The target was the actinomycete minimal polyketide synthase acyl carrier protein, which carries the growing polyketide chain during synthesis, and its sequence was MNTTMTIDELREILVACAGGGDDEDGLRGDISDVTFEELGYDSLALIETAARLRLDHDVVVPDEEIAQLRTPRDLLDRINSQIGV

The binder was an antibody Fv, with a heavy chain (HC) and a light chain (LC), and its starting sequence was VH: EVQLQQSGAELARPGASVKLSCKASGYTFTYYGMQWVKQRPGQGLEWIGAINPINGKTRYIQNFKGKATLTADKSSSTAYMQLSSLASEDSAVYYCARIEYKGDRFIADYWGQGTSVTVSS VL: DIVMTQSPASLSMAIGEKVTIRCITSTDIESKLNWYQQKPGEPPKLLISENGIRQPGVPSRFSSSGYGTDFVFTIENMLSEDVADYYCLQTYNYTWTFGGGTKLEIK

Co-folded model of the target and the binder:
């Protein structure tokens, strides 16, 4: 039983939320400390990510907050600090 | 700057209930889980459970299911623990502590000062 | 719930000696074990988080090793300020559990 979201799980969510297309090459490798701007994720893509987290994973990250997160690591830390419930 | 201020000592009779509070300041309350820990006089630490303050979901160790009820109030940045059907073994100091996930691990380095509960007949 | 067996329950050590405390878990918890120090009248203080990672400001004489079910906490060169109770805590599953504790005293 997995009590935390992994970077691989978040990658899958981000791939599903990529605006304009699912570019697997853009999310290859360790993306944890690459900024969302460098990954091609604007505020709208991050708001879509927040919606998917809420609907598919029962995880709440408010739209205004997620738009201010800089990296996938920052997002994972925010998600996992909710203690995996 | 991060502080967890716990409510004052409680004196209660067997069979009663008490509700303890843990007020958070210096950080965004809804970003972090909150755990509760019991320590009887001269005894070790017992983990009770934890709450996700944004959605109210809880988890409890088996021994505290039915004994402890965790809640959170986002508007006051306060976590609560209610202890029901008090008995002498519930006499203890109760701590709250913030849960953070950072550096690929769980960290709980901010603790309240503890609240003493005394159950006397 | 995962059962944590911590030993010894108490330990008397002289200044400068090596302190060894053991924590055995009822199931494989990988490296998701933490160590706390508690002095009288104070809340617990996190010394070592998961994967044996020492918290900021914690002296290097404190360390932990282990993986799976068998973990060891070590204080090199015991100092008088190390007199305290020590607890392991597993954070592997949804219901965390403490070991029974070790009271460390000066011999």
């Amino acid at each position: 039983m997995n009590t935390t979201m992994t970077i691989d799980e978040l990658r899958e969510i981000l791939v599903a939320c990529a605006g304009g297309g699912d570019d697997e090459d853009g999310l290859r490798g360790d993306i944890s400390d690459v900024t969302f701007e460098e990954l091609g994720y604007d505020s709208l893509a991050l708001i879509e990510t927040a919606a998917r987290l809420r609907l598919d994973h029962d995880v709440v990250v408010p739209d205004e907050e997620i738009a201010q997160l800089r990296t996938p690591r920052d997002l994972l830390d925010r998600i996992n600090s909710q203690i995996g419930v | 700057e991060v502080q967890l201020q716990q409510s004052g000592a409680e004196l209660a009779r067997p069979g009663a209930s008490v509700k303890l509070s843990c007020k958070a300041s210096g950080y965004t309350f809804t970003y972090y889980g909150m755990q509760w820990v019991k320590q009887r006089p001269g005894q070790g630490l017992e983990w009770i459970g934890a709450i996700n303050p944004i959605n109210g979901k809880t988890r409890y160790i088996q021994n505290f299911k039915g004994k402890a009820t965790l809640t959170a109030d986002k508007s006051s940045s306060t976590a609560y623990m209610q202890l029901s059907s008090l008995a002498s073994e519930d006499s203890a100091v109760y701590y709250c502590a913030r849960i953070e996930y950072k550096g690929d691990r769980f960290i709980a380095d901010y603790w309240g000062q503890g609240t003493s509960v005394t159950v006397s007949s | 719930d995962i059962v944590m067996t911590q030993s010894p329950a108490s330990l008397s050590m002289a200044i400068g000696e090596k302190v060894t405390i053991r924590c055995i878990t009822s199931t494989d918890i990988e490296s998701k074990l933490n160590w706390y120090q508690q002095k009288p009248g104070e809340p617990p203080k996190l010394l070592i988080s998961e994967n044996g990672i020492r918290q900021p400001g914690v002296p290097s004489r404190f360390s932990s090793s282990g993986y799976g079910t068998d973990f060891v906490f070590t204080i090199e060169n015991m100092l008088s300020e190390d007199v305290a109770d020590y607890y392991c805590l597993q954070t592997y599953n949804y219901t965390w559990t403490f070991g029974g504790g070790t009271k460390l005293e000066i011999k």

Structures and binding effects alike were computed here; none was measured. Residues are numbered sequentially along each chain. The site combined a helical face of the target (E65, R73, D77, R78, N80, S81 and Q82) with nearby loops (N2 to T4, D58 to P62, and I83 to V85). In the starting model, HC CDR-H1 lay over the helices, where Y31 rested against E65 and R78, Y32 covered S81, and the backbone of G33 hydrogen-bonded to that of S81. In CDR-H2, N52 and R59 hydrogen-bonded to the backbone of Q82 and I83, I54 met V60, and K57 formed a salt bridge with D58. In CDR-H3, I99 touched I83, Y101 covered T4, N80 and S81, F106 also reached T4, and D104 paired with R73. The light chain contributed mainly Y94, close to M1, N2 and T3. Each variant below was compared with the best design so far, called the parent.

With HC T30S/Y31R, the binder is expected to bind much less tightly. Both changes lay in CDR-H1, where T30 had only grazed the target's R78 while Y31 rested against E65 and R78. The variant yielded no trustworthy arrangement at either position. One plausible reason is that R31 brought a positive charge close to R78, which carries the same charge, though the two changes were not separated. The parent was kept.

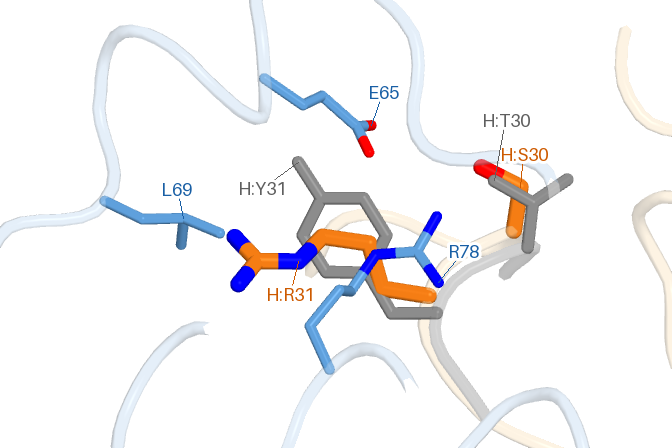
HC T30S/Y31R near E65, L69 and R78 of the target, with old side chains gray, new ones orange and target residues blue. Throughout, dashed lines are the polar contacts of just the one model drawn; a bond that most other predictions lack is treated as absent in the text.

HC Y31Q/F106G appears to impair binding to the target severely, according to the prediction. Y31 had covered E65 and R78 from CDR-H1, and F106 had touched T4 from CDR-H3. Neither replacement was placed reliably. Both changes removed an aromatic ring, so lost contact surface probably contributed, but the share of each is unknown. The parent stayed in place.

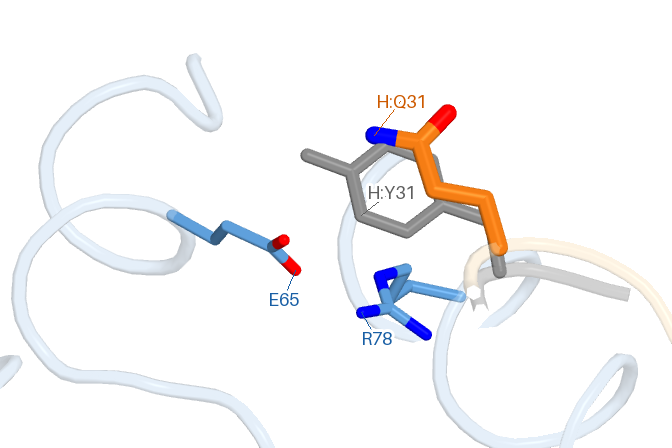
HC Y31Q beside the target's E65 and R78.

Relative to the parent, HC A50P/I54F seems to disfavor complex formation with the target in the model. Both residues belonged to CDR-H2. F54 still lay against V60, as I54 had, and position 50 made only slight contact before and after. The whole pose moved, however: the hydrogen bond between G33 and S81 and the salt bridge between K57 and D58 disappeared, while R59 and I99 turned to V85. The larger phenylalanine or the rigid proline may have forced this shift; the pair does not show which. The variant was not carried forward.

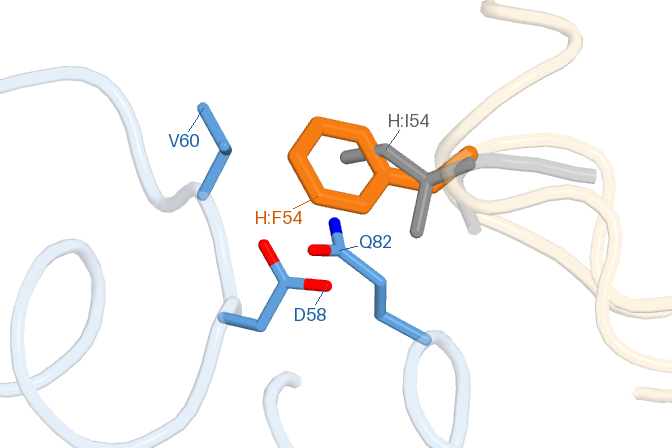
HC I54F near D58, V60 and Q82 of the target, with the old binder laid onto the new pose.

With HC N55T/K102R, the binder is expected to bind more tightly. In CDR-H2, N55 had only brushed D58, whereas T55 settled against V60. In CDR-H3, residue 102 stayed in light contact with D77 and kept its positive charge. Threonine's methyl group probably suited the nonpolar V60 better than asparagine's amide did, but the gain belongs to the pair and cannot be assigned to either change. This variant became the new parent.

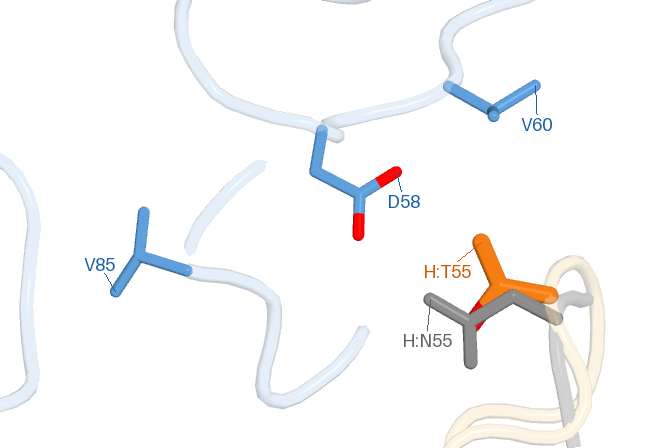
HC N55T near D58, V60 and V85 of the target.

LC Y92H appears to have no effect on binding to the target, as far as the prediction shows. Y92, in CDR-L3, had made only slight contact with T3, and H92 made similarly slight contact with M1 and T3. An aromatic ring was exchanged for a smaller, more polar one at the margin of the interface, where little seemed to depend on it. The parent was retained.

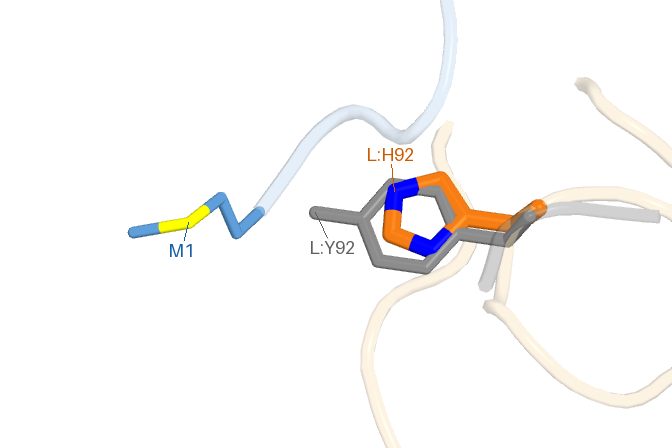
LC Y92H beside the target's M1.

Relative to the parent, HC Y32R/Y101K seems to disfavor complex formation with the target strongly, again as a prediction. Y32 had covered S81, and Y101 had lain across T4, N80 and S81 while its backbone hydrogen-bonded to S81. Neither new side chain could be placed with confidence. Two aromatic rings had given way to flexible, charged chains, which probably cost contact surface in the middle of the site. The changes were not tested apart, and the parent remained.

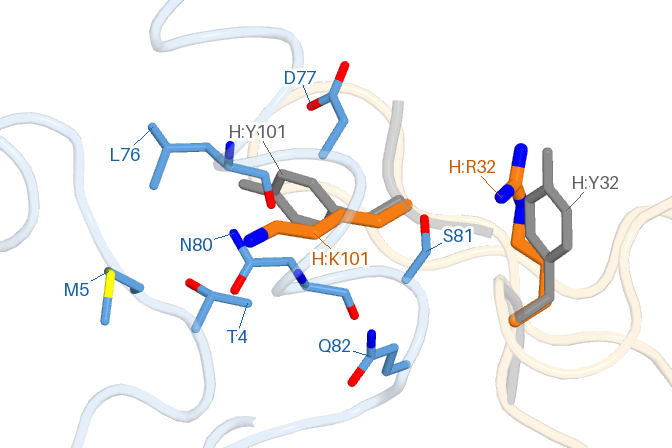
HC Y32R/Y101K near T4, M5, L76, D77, N80, S81 and Q82 of the target, with the variant laid onto the parent's pose.

With HC G33H/R59K, the binder is expected to bind much less tightly. G33 had met S81 backbone to backbone, and R59 had both touched I83 and hydrogen-bonded to its backbone. No dependable pose survived. Histidine adds a bulky side chain where glycine had none, so crowding against the helix is a likely cause, although R59K may also have contributed. The parent was unchanged.

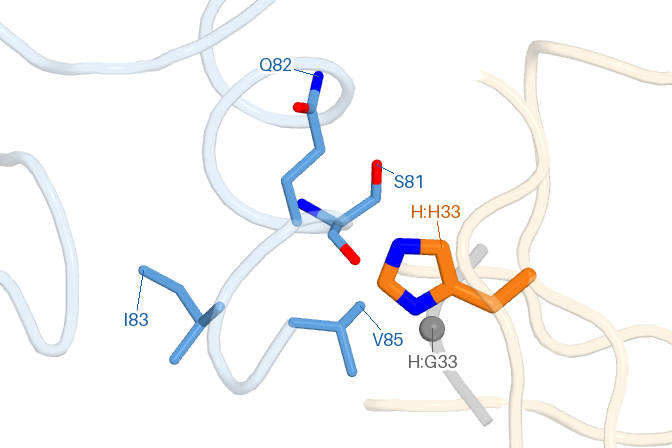
HC G33H near S81, Q82, I83 and V85 of the target.

HC R102L appears to impair binding to the target severely, by prediction. Made alone, this change replaced a positive side chain in CDR-H3 with a nonpolar one. L102 still grazed D77, the backbone of G103 gained a hydrogen bond to D77, and LC Y92 moved against M1, but R59 lost its contact with I83. Losing the positive charge beside the acidic D77 is the simplest explanation, although the listed contacts alone would not suggest so large a drop. The parent was kept.

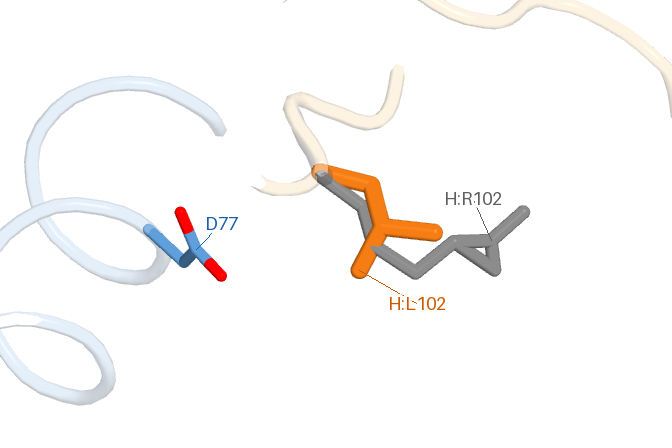
HC R102L beside the target's D77.

Relative to the parent, HC Y31F/Y32L seems to disfavor complex formation with the target in the model. F31 held the same contacts with E65 and R78 as Y31, but L32 touched S81 only lightly where Y32 had covered it. R59 also lost both its contact with I83 and its hydrogen bond there. Nonpolar leucine was probably a poor partner for the polar S81, though the loss of tyrosine's hydroxyl at position 31 cannot be excluded. The variant was set aside.

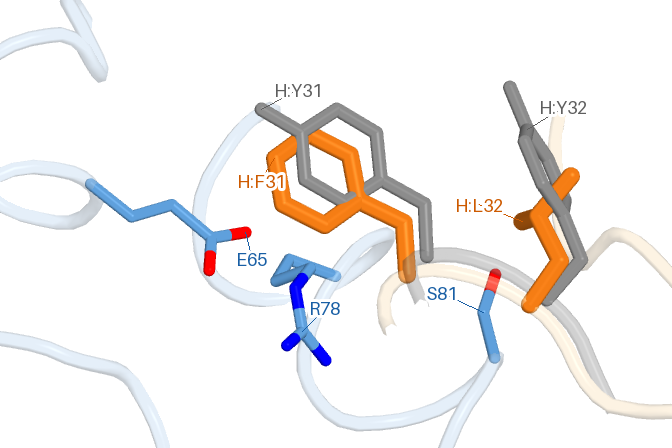
HC Y31F/Y32L near E65, R78 and S81 of the target.

With HC T30R, the binder is expected to bind about as tightly as before. T30 had brushed E65 and Q82; R30 lay against E65 and formed a salt bridge with it. The opposite charges matched, yet the prediction showed no clear benefit. The cost of ordering a long side chain and stripping water from both charges may have cancelled the gain. The parent stayed in place.

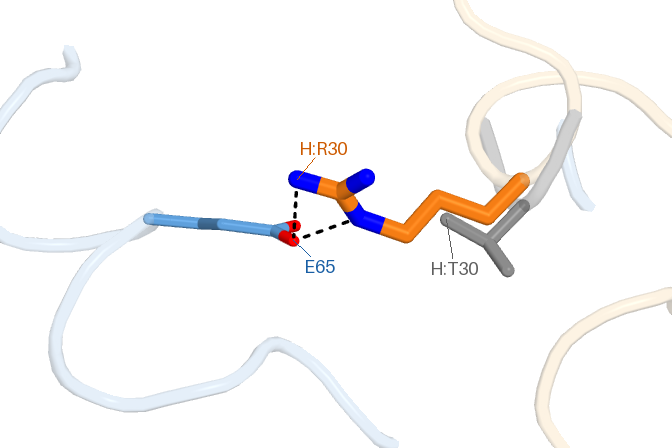
HC T30R beside the target's E65.

HC Y32H appears to improve binding to the target, according to the prediction. This was a single change in CDR-H1, so the gain could be assigned to it. Y32 had covered S81, whereas H32 made only light contact with S81 and Q82. R59 meanwhile moved its hydrogen bond from the backbone of I83 to that of V85. The contacts do not explain the improvement; a smaller, more polar ring may simply have suited these polar residues. This variant became the parent, now carrying HC Y32H/N55T/K102R.

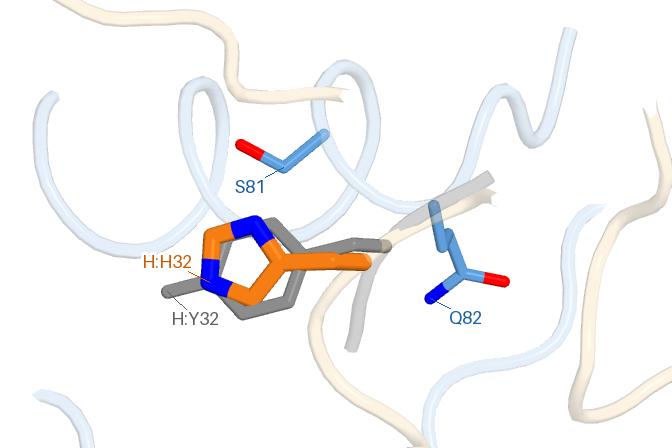
HC Y32H near S81 and Q82 of the target.

Relative to the parent, HC R59K/LC Y92V seems to disfavor complex formation with the target, as a prediction. R59 had touched I83 and hydrogen-bonded to the backbone of V85; K59 lay against V85 and bonded to N2 instead. V92 remained in slight contact with N2 and T3. Y101 gained contact with D77, while K57 lost its hydrogen bond to the backbone of D58. Lysine kept the charge but not arginine's broad, flat end group, which probably mattered, although the LC change was made alongside it. The parent was retained.

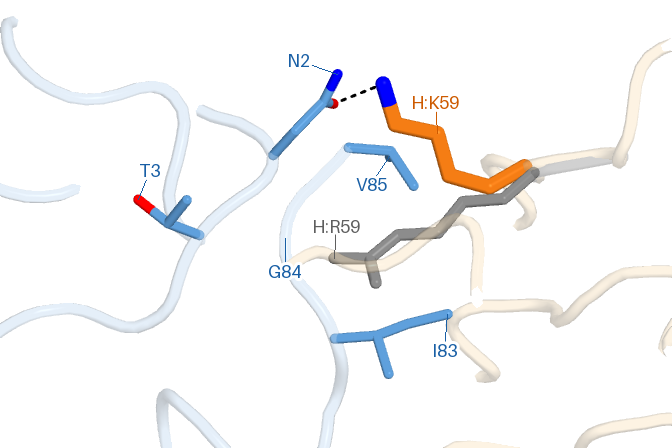
HC R59K near N2, T3, I83, G84 and V85 of the target.

With HC R102P, the binder is expected to bind much less tightly. R102 had made only light contact with D77, yet this single change left no reliable pose. Proline removed the positive charge and stiffened the CDR-H3 loop, and either effect could have been responsible. The parent remained.

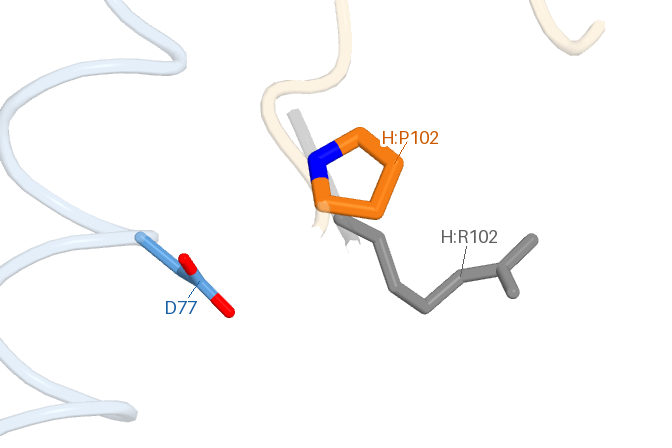
HC R102P beside the target's D77.

HC T30Y appears to impair binding to the target, by prediction. T30 had hydrogen-bonded to E65 in the parent; Y30 kept that bond and covered E65 as well. Elsewhere, R59 gained a hydrogen bond to the backbone of I83, but N52 lost its bond to the Q82 side chain and K57 its bond to the backbone of D58. The bulkier ring may have disturbed CDR-H2, outweighing its own added contact. The variant was not carried forward.

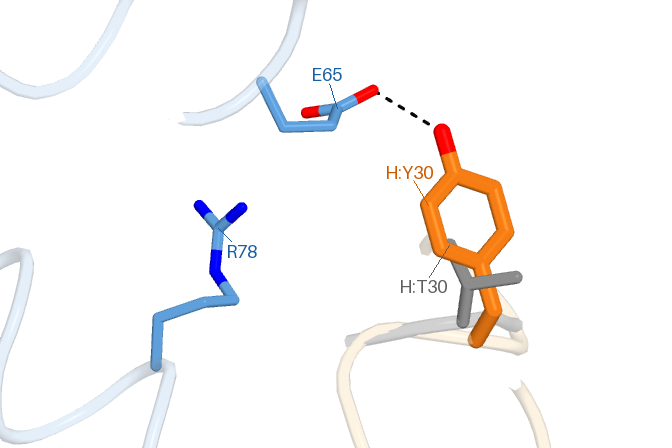
HC T30Y near E65 and R78 of the target.

Relative to the parent, HC Y31S/I54E seems to disfavor complex formation with the target in the model. S31 kept R78 but lost E65, and E54 kept V60 but lost P62. T55 also left V60, and K57 and R59 lost their hydrogen bonds to the backbone of D58 and V85, while H32 came closer to S81. A charged glutamate probably fitted the nonpolar V60 and P62 poorly, and serine was too small to replace tyrosine's surface; their separate costs are unknown. The parent was unchanged.

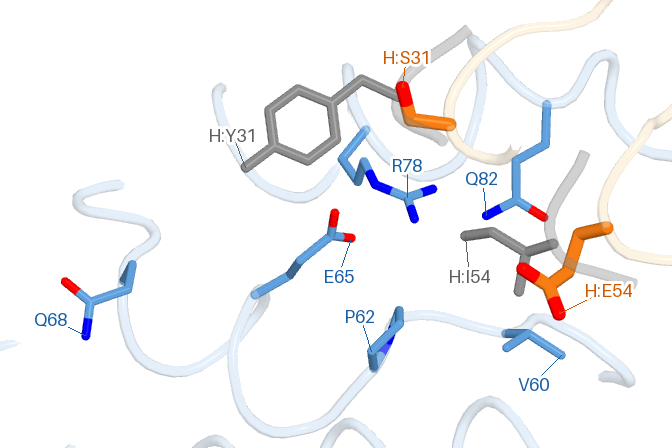
HC Y31S/I54E near V60, P62, E65, Q68, R78 and Q82 of the target.

With HC R59T/LC Y92W, the binder is expected to bind much less tightly. T59 reached V85 but lost the contact with I83 and the hydrogen bond to the backbone of V85. W92 lay against M1, and N52 gained a bond to the backbone of I83, while K57 lost its own to D58. Threonine is short and uncharged, so it probably could not replace arginine's reach, though W92 may have added to the loss. The parent was kept.

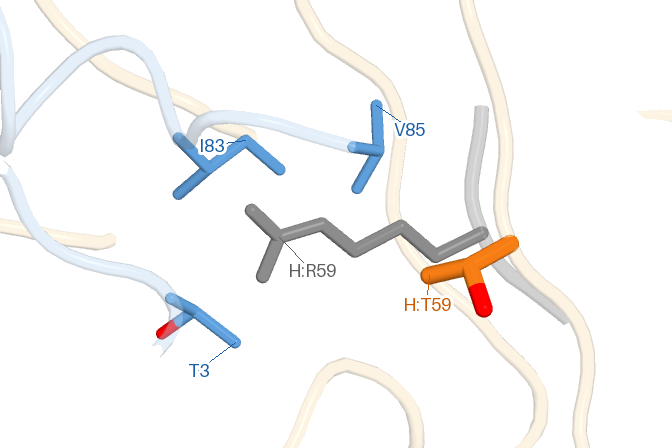
HC R59T near T3, I83 and V85 of the target.

The best design overall was therefore the parent carrying HC Y32H/N55T/K102R, predicted to bind far more tightly than the starting design, and its sequence was VH: EVQLQQSGAELARPGASVKLSCKASGYTFTYHGMQWVKQRPGQGLEWIGAINPITGKTRYIQNFKGKATLTADKSSSTAYMQLSSLASEDSAVYYCARIEYRGDRFIADYWGQGTSVTVSS VL: DIVMTQSPASLSMAIGEKVTIRCITSTDIESKLNWYQQKPGEPPKLLISENGIRQPGVPSRFSSSGYGTDFVFTIENMLSEDVADYYCLQTYNYTWTFGGGTKLEIK

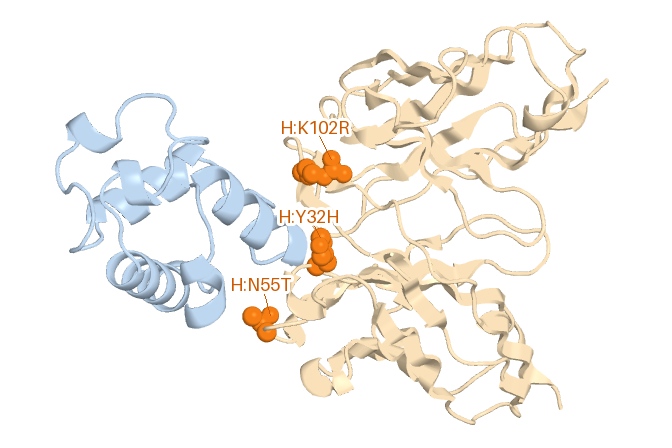
The whole final complex, with the target pale blue, the binder pale orange and the side chains that differ from the start shown as orange spheres.

Taken together, the predictions favored a binder that covered the helical face with CDR-H1 and gripped the adjoining loops with CDR-H2 and CDR-H3. At HC 31 they favored tyrosine against E65 and R78: arginine, glutamine, phenylalanine and serine all accompanied losses, though always beside a second change. HC 30 tolerated threonine or arginine, but not tyrosine. HC 32 favored histidine, and G33 was best left without a side chain, a lesson blurred by its pairing with R59K.

In CDR-H2, the loop residues V60 and P62 called for a nonpolar side chain of moderate size at HC 54, and T55 added contact with V60. K57 supplied a positive charge for D58. R59 appeared to need its full arginine side chain near I83 and V85, since lysine and threonine both accompanied losses, again in pairs. In CDR-H3, a positive charge at HC 102 near D77 was the clearest requirement, because leucine and proline each failed alone in the predictions. Y101 and F106 were best kept aromatic, though neither was tested singly. LC 92 tolerated histidine and seemed to matter little, while LC Y94 held N2, T3 and V85 in the final model. The changes to avoid were therefore charge against the nonpolar loop, bulk at G33, and loss of the positive charge facing D77.